# Nanobody substitutions against a Bacillota DUF3841 domain-containing protein

Target: MKEKIRIWTRQDKNILDVLEKEQRYIVKREYIENKLENCAKYYFEVYSWYTMKASEIVPIPNDVKYPIWVSITPDFMLQRTPGTVILELLVDKDLVIVTDTEKWGRVVNLWYVPLSKEDEEEYDKKLNNYGISNCSNAYISGFYPHLKSEIIKSWSRLFDNSYSLSNLKQGTIWEVKKEWVQKVIR

Starting nanobody, numbered sequentially along the chain: DVQLVESGGGLVQAGGSLRVSCAASGRTSIINAMGWFRQAPGKEREFVAAINWAFGATYYADSVKGRFTISRDSAKNTVYLQMNSLKPEDTAVYYCAAQLFFSGDPPTGPEDYQYWGQGTQVTVSS

Folding the sequences together gives this model.
Amino acid sequence: MKEKIRIWTRQDKNILDVLEKEQRYIVKREYIENKLENCAKYYFEVYSWYTMKASEIVPIPNDVKYPIWVSITPDFMLQRTPGTVILELLVDKDLVIVTDTEKWGRVVNLWYVPLSKEDEEEYDKKLNNYGISNCSNAYISGFYPHLKSEIIKSWSRLFDNSYSLSNLKQGTIWEVKKEWVQKVIR
Amino acid sequence: DVQLVESGGGLVQAGGSLRVSCAASGRTSIINAMGWFRQAPGKEREFVAAINWAFGATYYADSVKGRFTISRDSAKNTVYLQMNSLKPEDTAVYYCAAQLFFSGDPPTGPEDYQYWGQGTQVTVSS
């Protein structure tokens, strides 16, 4: 018997039409490109990495390439905006990938995910020795491939549940199925 | 837990310039973006400008584009809004905001921000 979990996601109201007609919603590439414009390249690199690693935890459907972000507690739920709805979903707990919000914030900003405060301080010293004050520049500049490799390698700590960097958590799922929808908040 | 403190507001003549600042403290390592919003008496809070923390991408409301510039000083965890060519309709309380949770959307709506400052008054006299 699979344990169920209640989660929330804010989506464009057109999701309701998609769920009615196709019974299923997934994120598509053009949706991300339209949202992120100039930054899309780096977010696609992060999403490509995330999808590869996260699919080892929760199998990804063949036609899915991008995650759907969800709130896993009501007090962290995104609020509705014009043109959007909030879907309250009831899903198998095993379909939801939960991660530490600070670890994710570091990954999405192209930063090093430390093992500890001491590790963070040591890595900051390393960057400072290269004259780098912003960790993102170690990734973006193209002049520090060994630092970029170390940064990317550190991102696997996103899935390491033996320790946390924050008390805040968030989740992803691969798809929304119509039968999961319990409530539509307008 | 992030705390935001605005400063630099005041009274200025139309056509003048003013720079407001927002210092972030606490758990600033989890900030994805910083933004400025403003609210005039009897009106809804409106988006002014935002900056993505990692890439420095900037976003502006049409009403301020070309006149206002958002920037950051990463060493000080501070975001600035340089306001030039000020008009009486720019009079408002200016709020700094921080986005913690990446939503996948450009951070131009107040719903995208989890932490807010107390605001600083900007008054533009004619």
């Amino acid at each position: 018997m699979k344990e169920k979990i209640r989660i929330w996601t804010r989506q464009d109201k057109n999701i309701l039409d998609v769920l009615e007609k196709e019974q299923r919603y997934i994120v598509k590439r053009e949706y991300i490109e339209n949202k992120l414009e100039n930054c899309a390249k780096y977010y696609f690199e992060v999403y490509s990495w995330y999808t590869m690693k996260a699919s080892e935890i929760v199998p990804i459907p063949n036609d899915v390439k991008y995650p759907i972000w969800v709130s896993i507690t009501p007090d962290f739920m995104l609020q509705r905006t014009p043109g959007t709805v909030i879907l309250e979903l009831l899903v198998d707990k095993d379909l939801v990938i939960v991660t530490d919000t600070e670890k994710w914030g570091r990954v999405v900003n192209l930063w090093y995910v430390p093992l500890s405060k001491e590790d963070e301080e040591e890595y900051d010293k390393k960057l400072n020795n290269y004259g780098i004050s912003n960790c993102s520049n170690a990734y973006i500049s193209g002049f520090y491939p060994h630092l970029k490799s170390e940064i990317i390698k550190s991102w696997s700590r996103l899935f390491d549940n033996s320790y946390s960097l924050s008390n805040l958590k968030q989740g992803t799922i691969w798809e929304v199925k119509k039968e999961w929808v319990q409530k539509v908040i307008r | 837990d992030v705390q935001l403190v605005e400063s630099g507001g005041g009274l200025v003549q139309a056509g003048g310039s003013l720079r407001v600042s927002c210092a972030a403290s606490g758990r600033t390592s989890i900030i994805n973006a910083m933004g400025w919003f403003r609210q005039a008496p009897g009106k809804e809070r409106e988006f002014v400008a935002a900056i993505n923390w990692a890439f420095g991408a900037t976003y502006y409301a049409d009403s301020v584009k070309g006149r206002f510039t958002i920037s950051r000083d990463s060493a000080k965890n501070t975001v600035y809004l340089q306001m030039n060519s000020l008009k009486p309709e720019d009079t408002a309380v200016y709020y700094c905001a921080a986005q913690l949770f990446f939503s996948g959307d450009p951070p131009t709506g107040p719903e995208d921000y989890q932490y807010w400052g107390q605001g600083t008054q900007v008054t533009v006299s004619s």

All structures are computed rather than measured, so every effect on binding is a prediction.

## N32F and G104D

With N32F in CDR1 and G104D in CDR3, the modelled interface improves. Binder Phe32 trades a hydrogen bond to target Asn109 for packing against Trp104, Gly105 and Val108, a patch suited to a nonpolar ring. Binder Asp104 hydrogen-bonds to target Tyr47, which glycine only grazed. Either could drive the gain, and this variant becomes the reference.

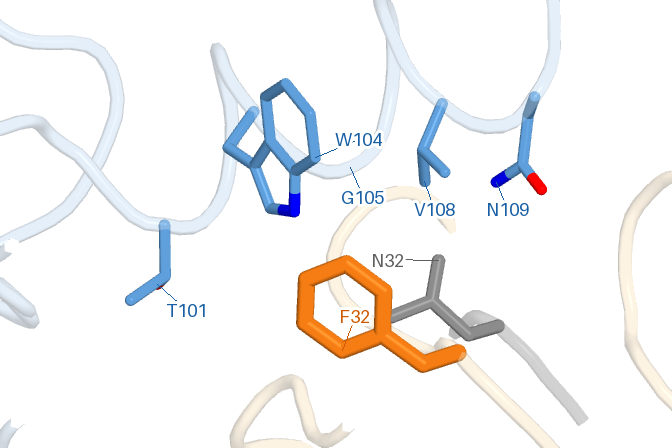
N32F beside target Trp104, Gly105 and Val108, with the old side chain gray, the new one orange and target residues blue. Here and below, any dashes link polar atoms that lie close in one sampled model; the discussion ignores those that don't recur across predictions.

## F32L and F101Y

Combining F32L with F101Y in CDR3 leaves the modelled interface about level. The smaller binder Leu32 retains only target Gly105, while binder Tyr101 exchanges target Phe76 for Thr101 and Leu168. Losses and gains may cancel, and the reference stays.

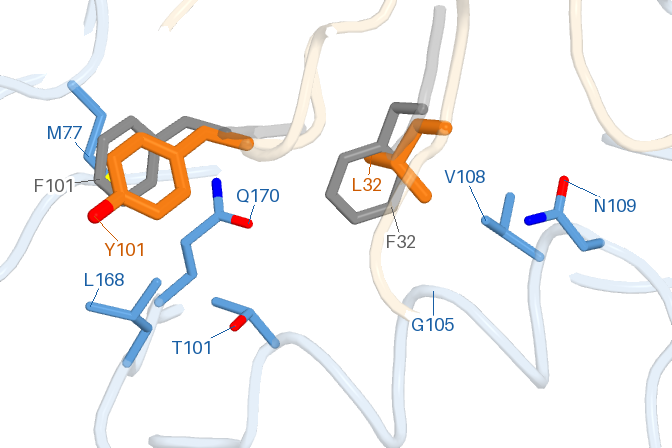
F32L and F101Y near target Thr101, Gly105, Leu168 and Gln170.

## F55L and D104T

The modelled interface deteriorates with F55L in CDR2 plus D104T. Binder Leu55 keeps target Tyr42 and adds Cys39, but loses Tyr43, Val108 and Leu110, suggesting that it covers this hydrophobic patch less well than a ring. Binder Thr104 rests against target Lys35 and lacks the bond to Tyr47. Neither is kept.

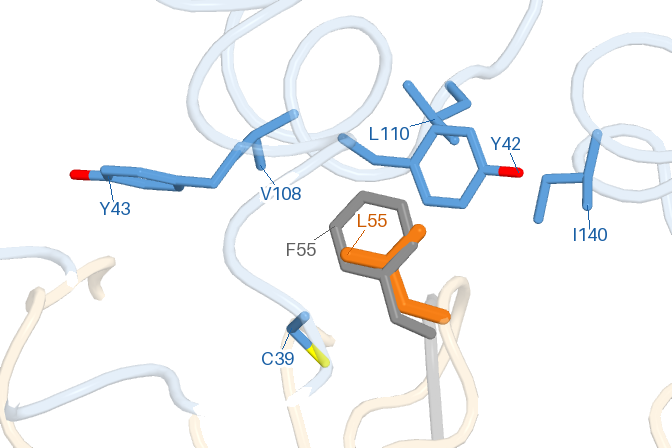
F55L among target Cys39, Tyr42, Tyr43 and Val108.

## S29T and F55Y

S29T in CDR1 and F55Y together make little difference to the modelled interface. Binder Thr29 loses serine's hydrogen bond to target Glu102. Binder Tyr55 preserves the ring's contacts with target Tyr42, Tyr43 and Val108 and adds a hydrogen bond to the Val108 backbone. Tyrosine appears tolerated, but the reference is unchanged.

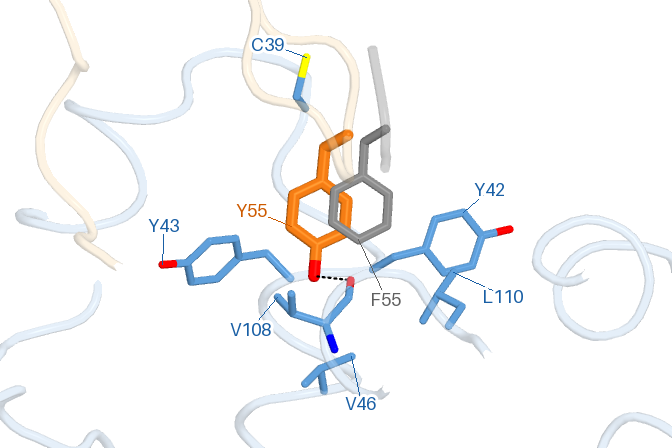
F55Y alongside target Tyr42, Tyr43 and Val108.

## S29A and D105T

Pairing S29A with D105T in CDR3 improves the modelled interface. Binder Ala29 gives up the bond to target Glu102 and settles against Arg106 and Trp111. Binder Thr105 replaces salt bridges to target Arg10 and Lys35 with an Arg10 hydrogen bond and packing against Arg10, Gln11 and Thr84. Binder Ser103 also bonds to that arginine, although Asp104 loses its bond to target Tyr47. Close fit may matter more than charge here. Both substitutions enter the reference.

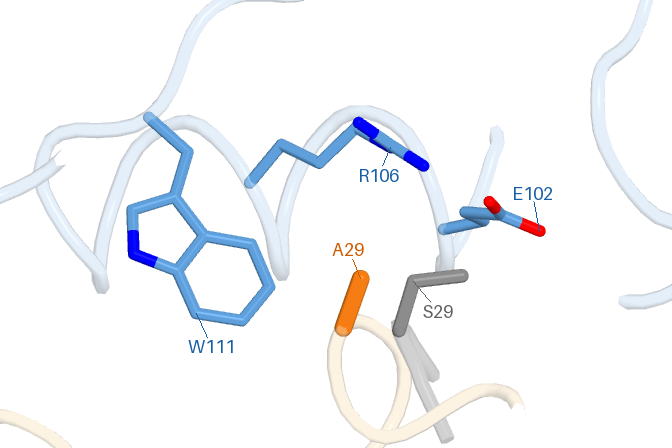
S29A next to target Glu102, Arg106 and Trp111.

## P107Y

Under P107Y in CDR3, the modelled interface deteriorates sharply. Binder Pro107 only skims target Arg10, and tyrosine only skims Tyr43, but the pose shifts and binder Phe32 leaves target Trp104 and Gly105. Proline restricts the backbone, so it probably helps shape the loop. It stays.

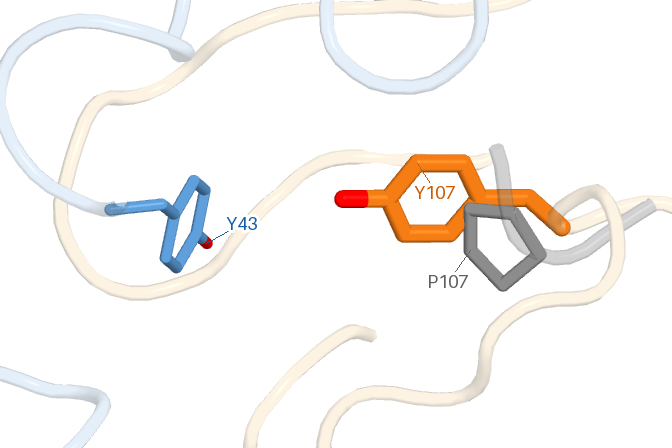
P107Y near target Tyr43, with the old binder overlaid on the new pose.

## L100H

L100H, alone in CDR3, improves the modelled interface. Binder His100 lies against target Leu168, which leucine hardly reached, perhaps because the flat ring fits better. Binder Ala29 also gains contact with target Glu102, and binder Phe32 with target Thr101. This variant is the new reference.

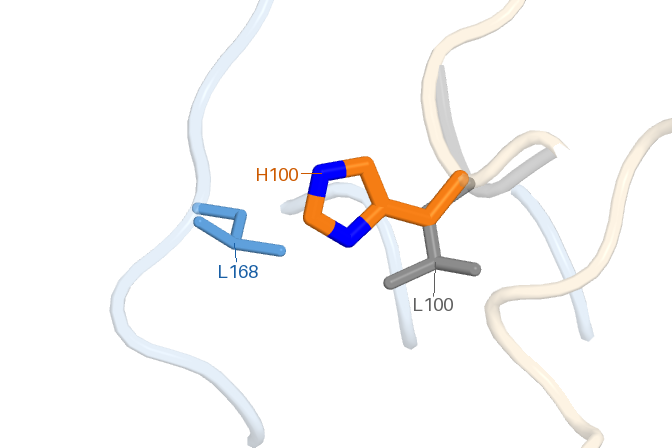
L100H beside target Leu168.

## A29P and A57P

When A29P accompanies A57P in CDR2, the modelled interface deteriorates. Binder Pro29 holds no stable target contact, and binder Arg27 loses its salt bridge to target Glu102, possibly because proline reshapes CDR1. Binder Pro57 keeps target Leu36 and adds Cys39. The pair is dropped.

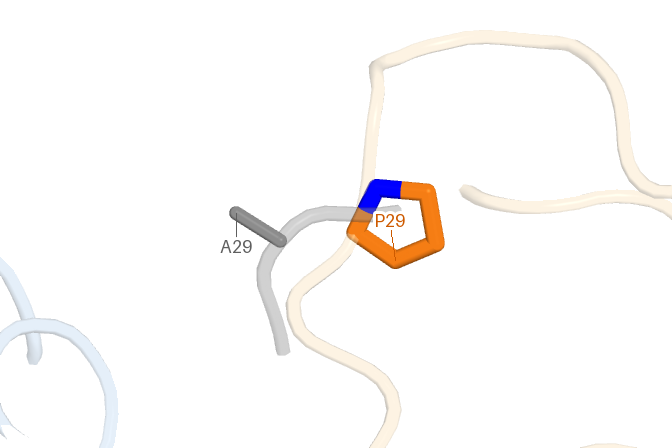
A29P, with the old binder overlaid on the new pose and no target residue close enough to draw.

## F55I and P106V

A large deterioration of the modelled interface follows F55I with P106V in CDR3. Binder Ile55 still meets target Tyr42 and Tyr43 but, like leucine, loses Val108. Binder position 106 has little contact as either proline or valine, so any cost there may come from loop shape. The reference stands.

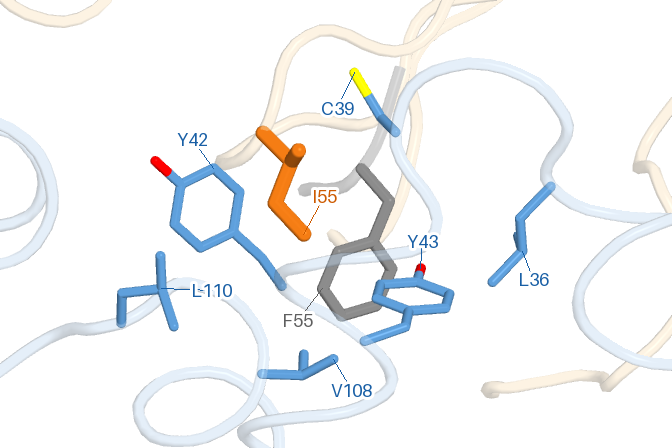
F55I amid target Cys39, Tyr42, Tyr43 and Val108.

## F102R and P106G

F102R and P106G, both in CDR3, make the modelled interface deteriorate severely. Binder Phe102 sits against target Tyr47, Trp69 and Trp104, with a backbone hydrogen bond to Gln170. Charged, flexible arginine makes only glancing contact with this aromatic site, and glycine may loosen the loop. The pose moves, and both are discarded.

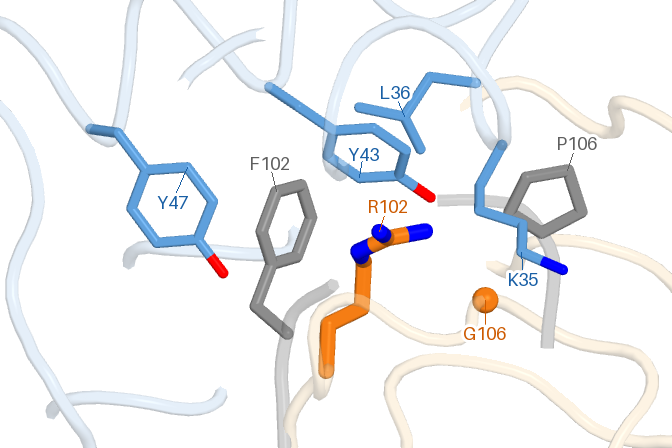
F102R and P106G near target Lys35, Tyr43 and Tyr47, with the old binder overlaid on the new pose.

## H100R and D104E

With H100R and D104E, the modelled interface deteriorates markedly. Binder Arg100 still contacts target Leu168. In the reference, binder Asp104 now hydrogen-bonds to target Gln11, Lys35 and the Trp69 backbone, and glutamate keeps only the Trp69 interactions. Its extra carbon may spoil the geometry, though arginine could share the cost. Neither is adopted.

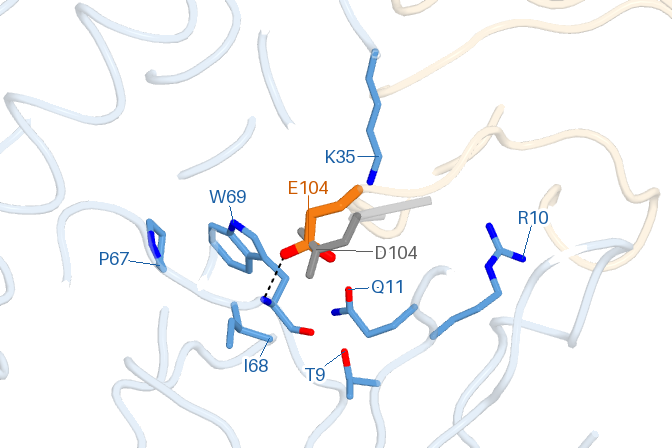
D104E among target Gln11, Lys35 and Trp69.

## A29L and S103T

The modelled interface deteriorates steeply when A29L joins S103T in CDR3. Binder Leu29 loses target Arg106 and Trp111 and only brushes Glu102, whose salt bridge to binder Arg27 disappears. Binder Thr103 lacks serine's hydrogen bond to target Arg10. Both sites may have little room for extra bulk, and the reference holds.

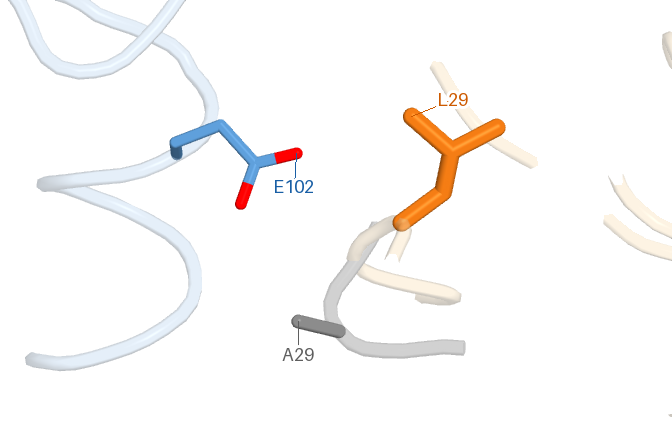
A29L near target Glu102, with the old binder overlaid on the new pose.

## F102I and P107H

F102I with P107H causes a major deterioration of the modelled interface. No reliable binding pose emerges, so contacts cannot explain the result. The variant removes both the central ring and a proline that probably shapes CDR3, and it is set aside.

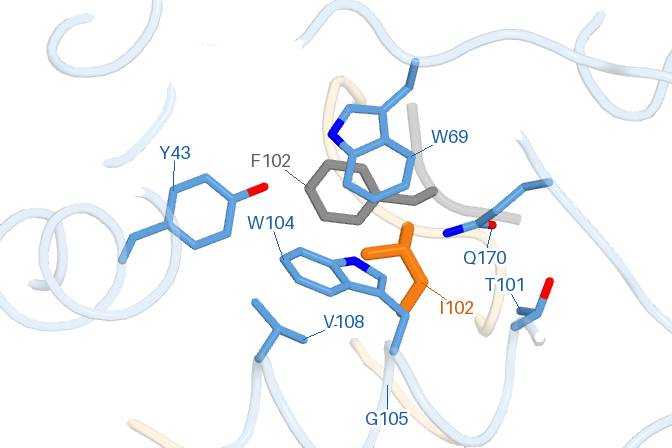
F102I with target Tyr43, Trp69, Trp104 and Gln170.

## F102P

With F102P alone, the modelled interface deteriorates greatly. Binder Pro102 still touches target Trp69 and Trp104, but loses Tyr47 and the backbone bond to Gln170, and the pose shifts. Proline has neither an aromatic ring nor a backbone NH, and either absence could matter. Phenylalanine is retained.

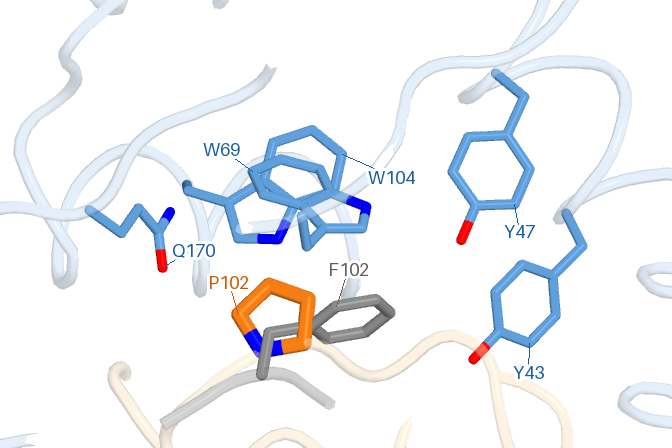
F102P among target Tyr47, Trp69, Trp104 and Gln170.

## T28I and A57F

T28I in CDR1 together with A57F improves the modelled interface. Binder Ile28 rests against target Trp111, which threonine scarcely met. Binder Phe57 extends alanine's contact with target Leu36 to Lys35 and Tyr43, and binder Phe55 gains target Val46. Both substitutions plausibly bury more nonpolar surface, and both are carried forward.

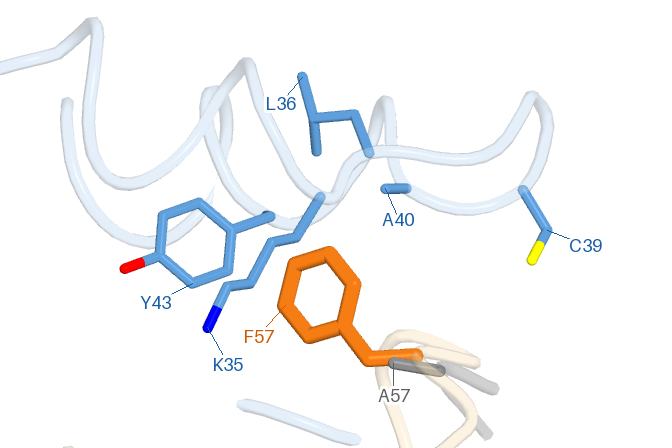
A57F against target Lys35, Leu36 and Tyr43.

## What the target wants from a binder

The best design carries T28I, S29A, N32F, A57F, L100H, G104D and D105T. Its interface is confidently modelled and predicted to be far better than the starting one.

Final sequence: DVQLVESGGGLVQAGGSLRVSCAASGRIAIIFAMGWFRQAPGKEREFVAAINWAFGFTYYADSVKGRFTISRDSAKNTVYLQMNSLKPEDTAVYYCAAQHFFSDTPPTGPEDYQYWGQGTQVTVSS

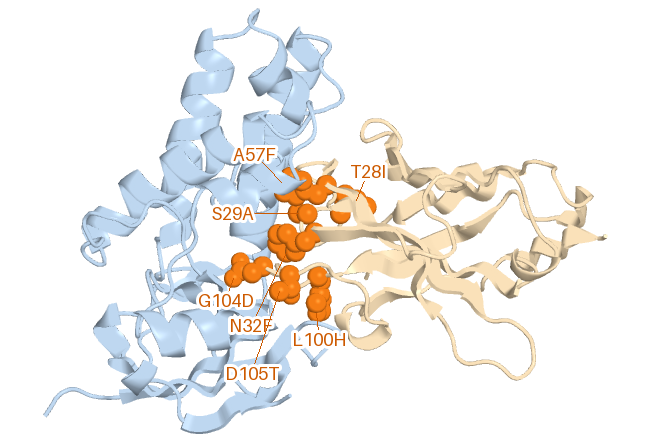
The final complex, with the target pale blue, the binder pale orange and side chains that differ from the start as orange spheres.

The predictions favor aromatic binder residues on the target's hydrophobic patches: Phe102 against Trp69 and Trp104, Phe or Tyr at 55 against Tyr42, Tyr43 and Val108, and His100 against Leu168. Binder Phe32, over target Gly105 and Val108, and binder Phe57, beside target Leu36, fit this pattern, though neither is tested alone.

In CDR1, they favor nonpolar Ile28 and small Ala29 against target Trp111, with binder Arg27 paired to target Glu102. In CDR3, short polar Ser103, Asp104 and Thr105 suit target Arg10, Gln11 and the Trp69 backbone.

The clearest changes to avoid are proline at binder position 102 and tyrosine in place of Pro107. Paired substitutions also argue against other replacements of Phe102 or the CDR3 prolines, aliphatic residues at 55, proline or leucine at 29, and larger side chains at 103 and 104.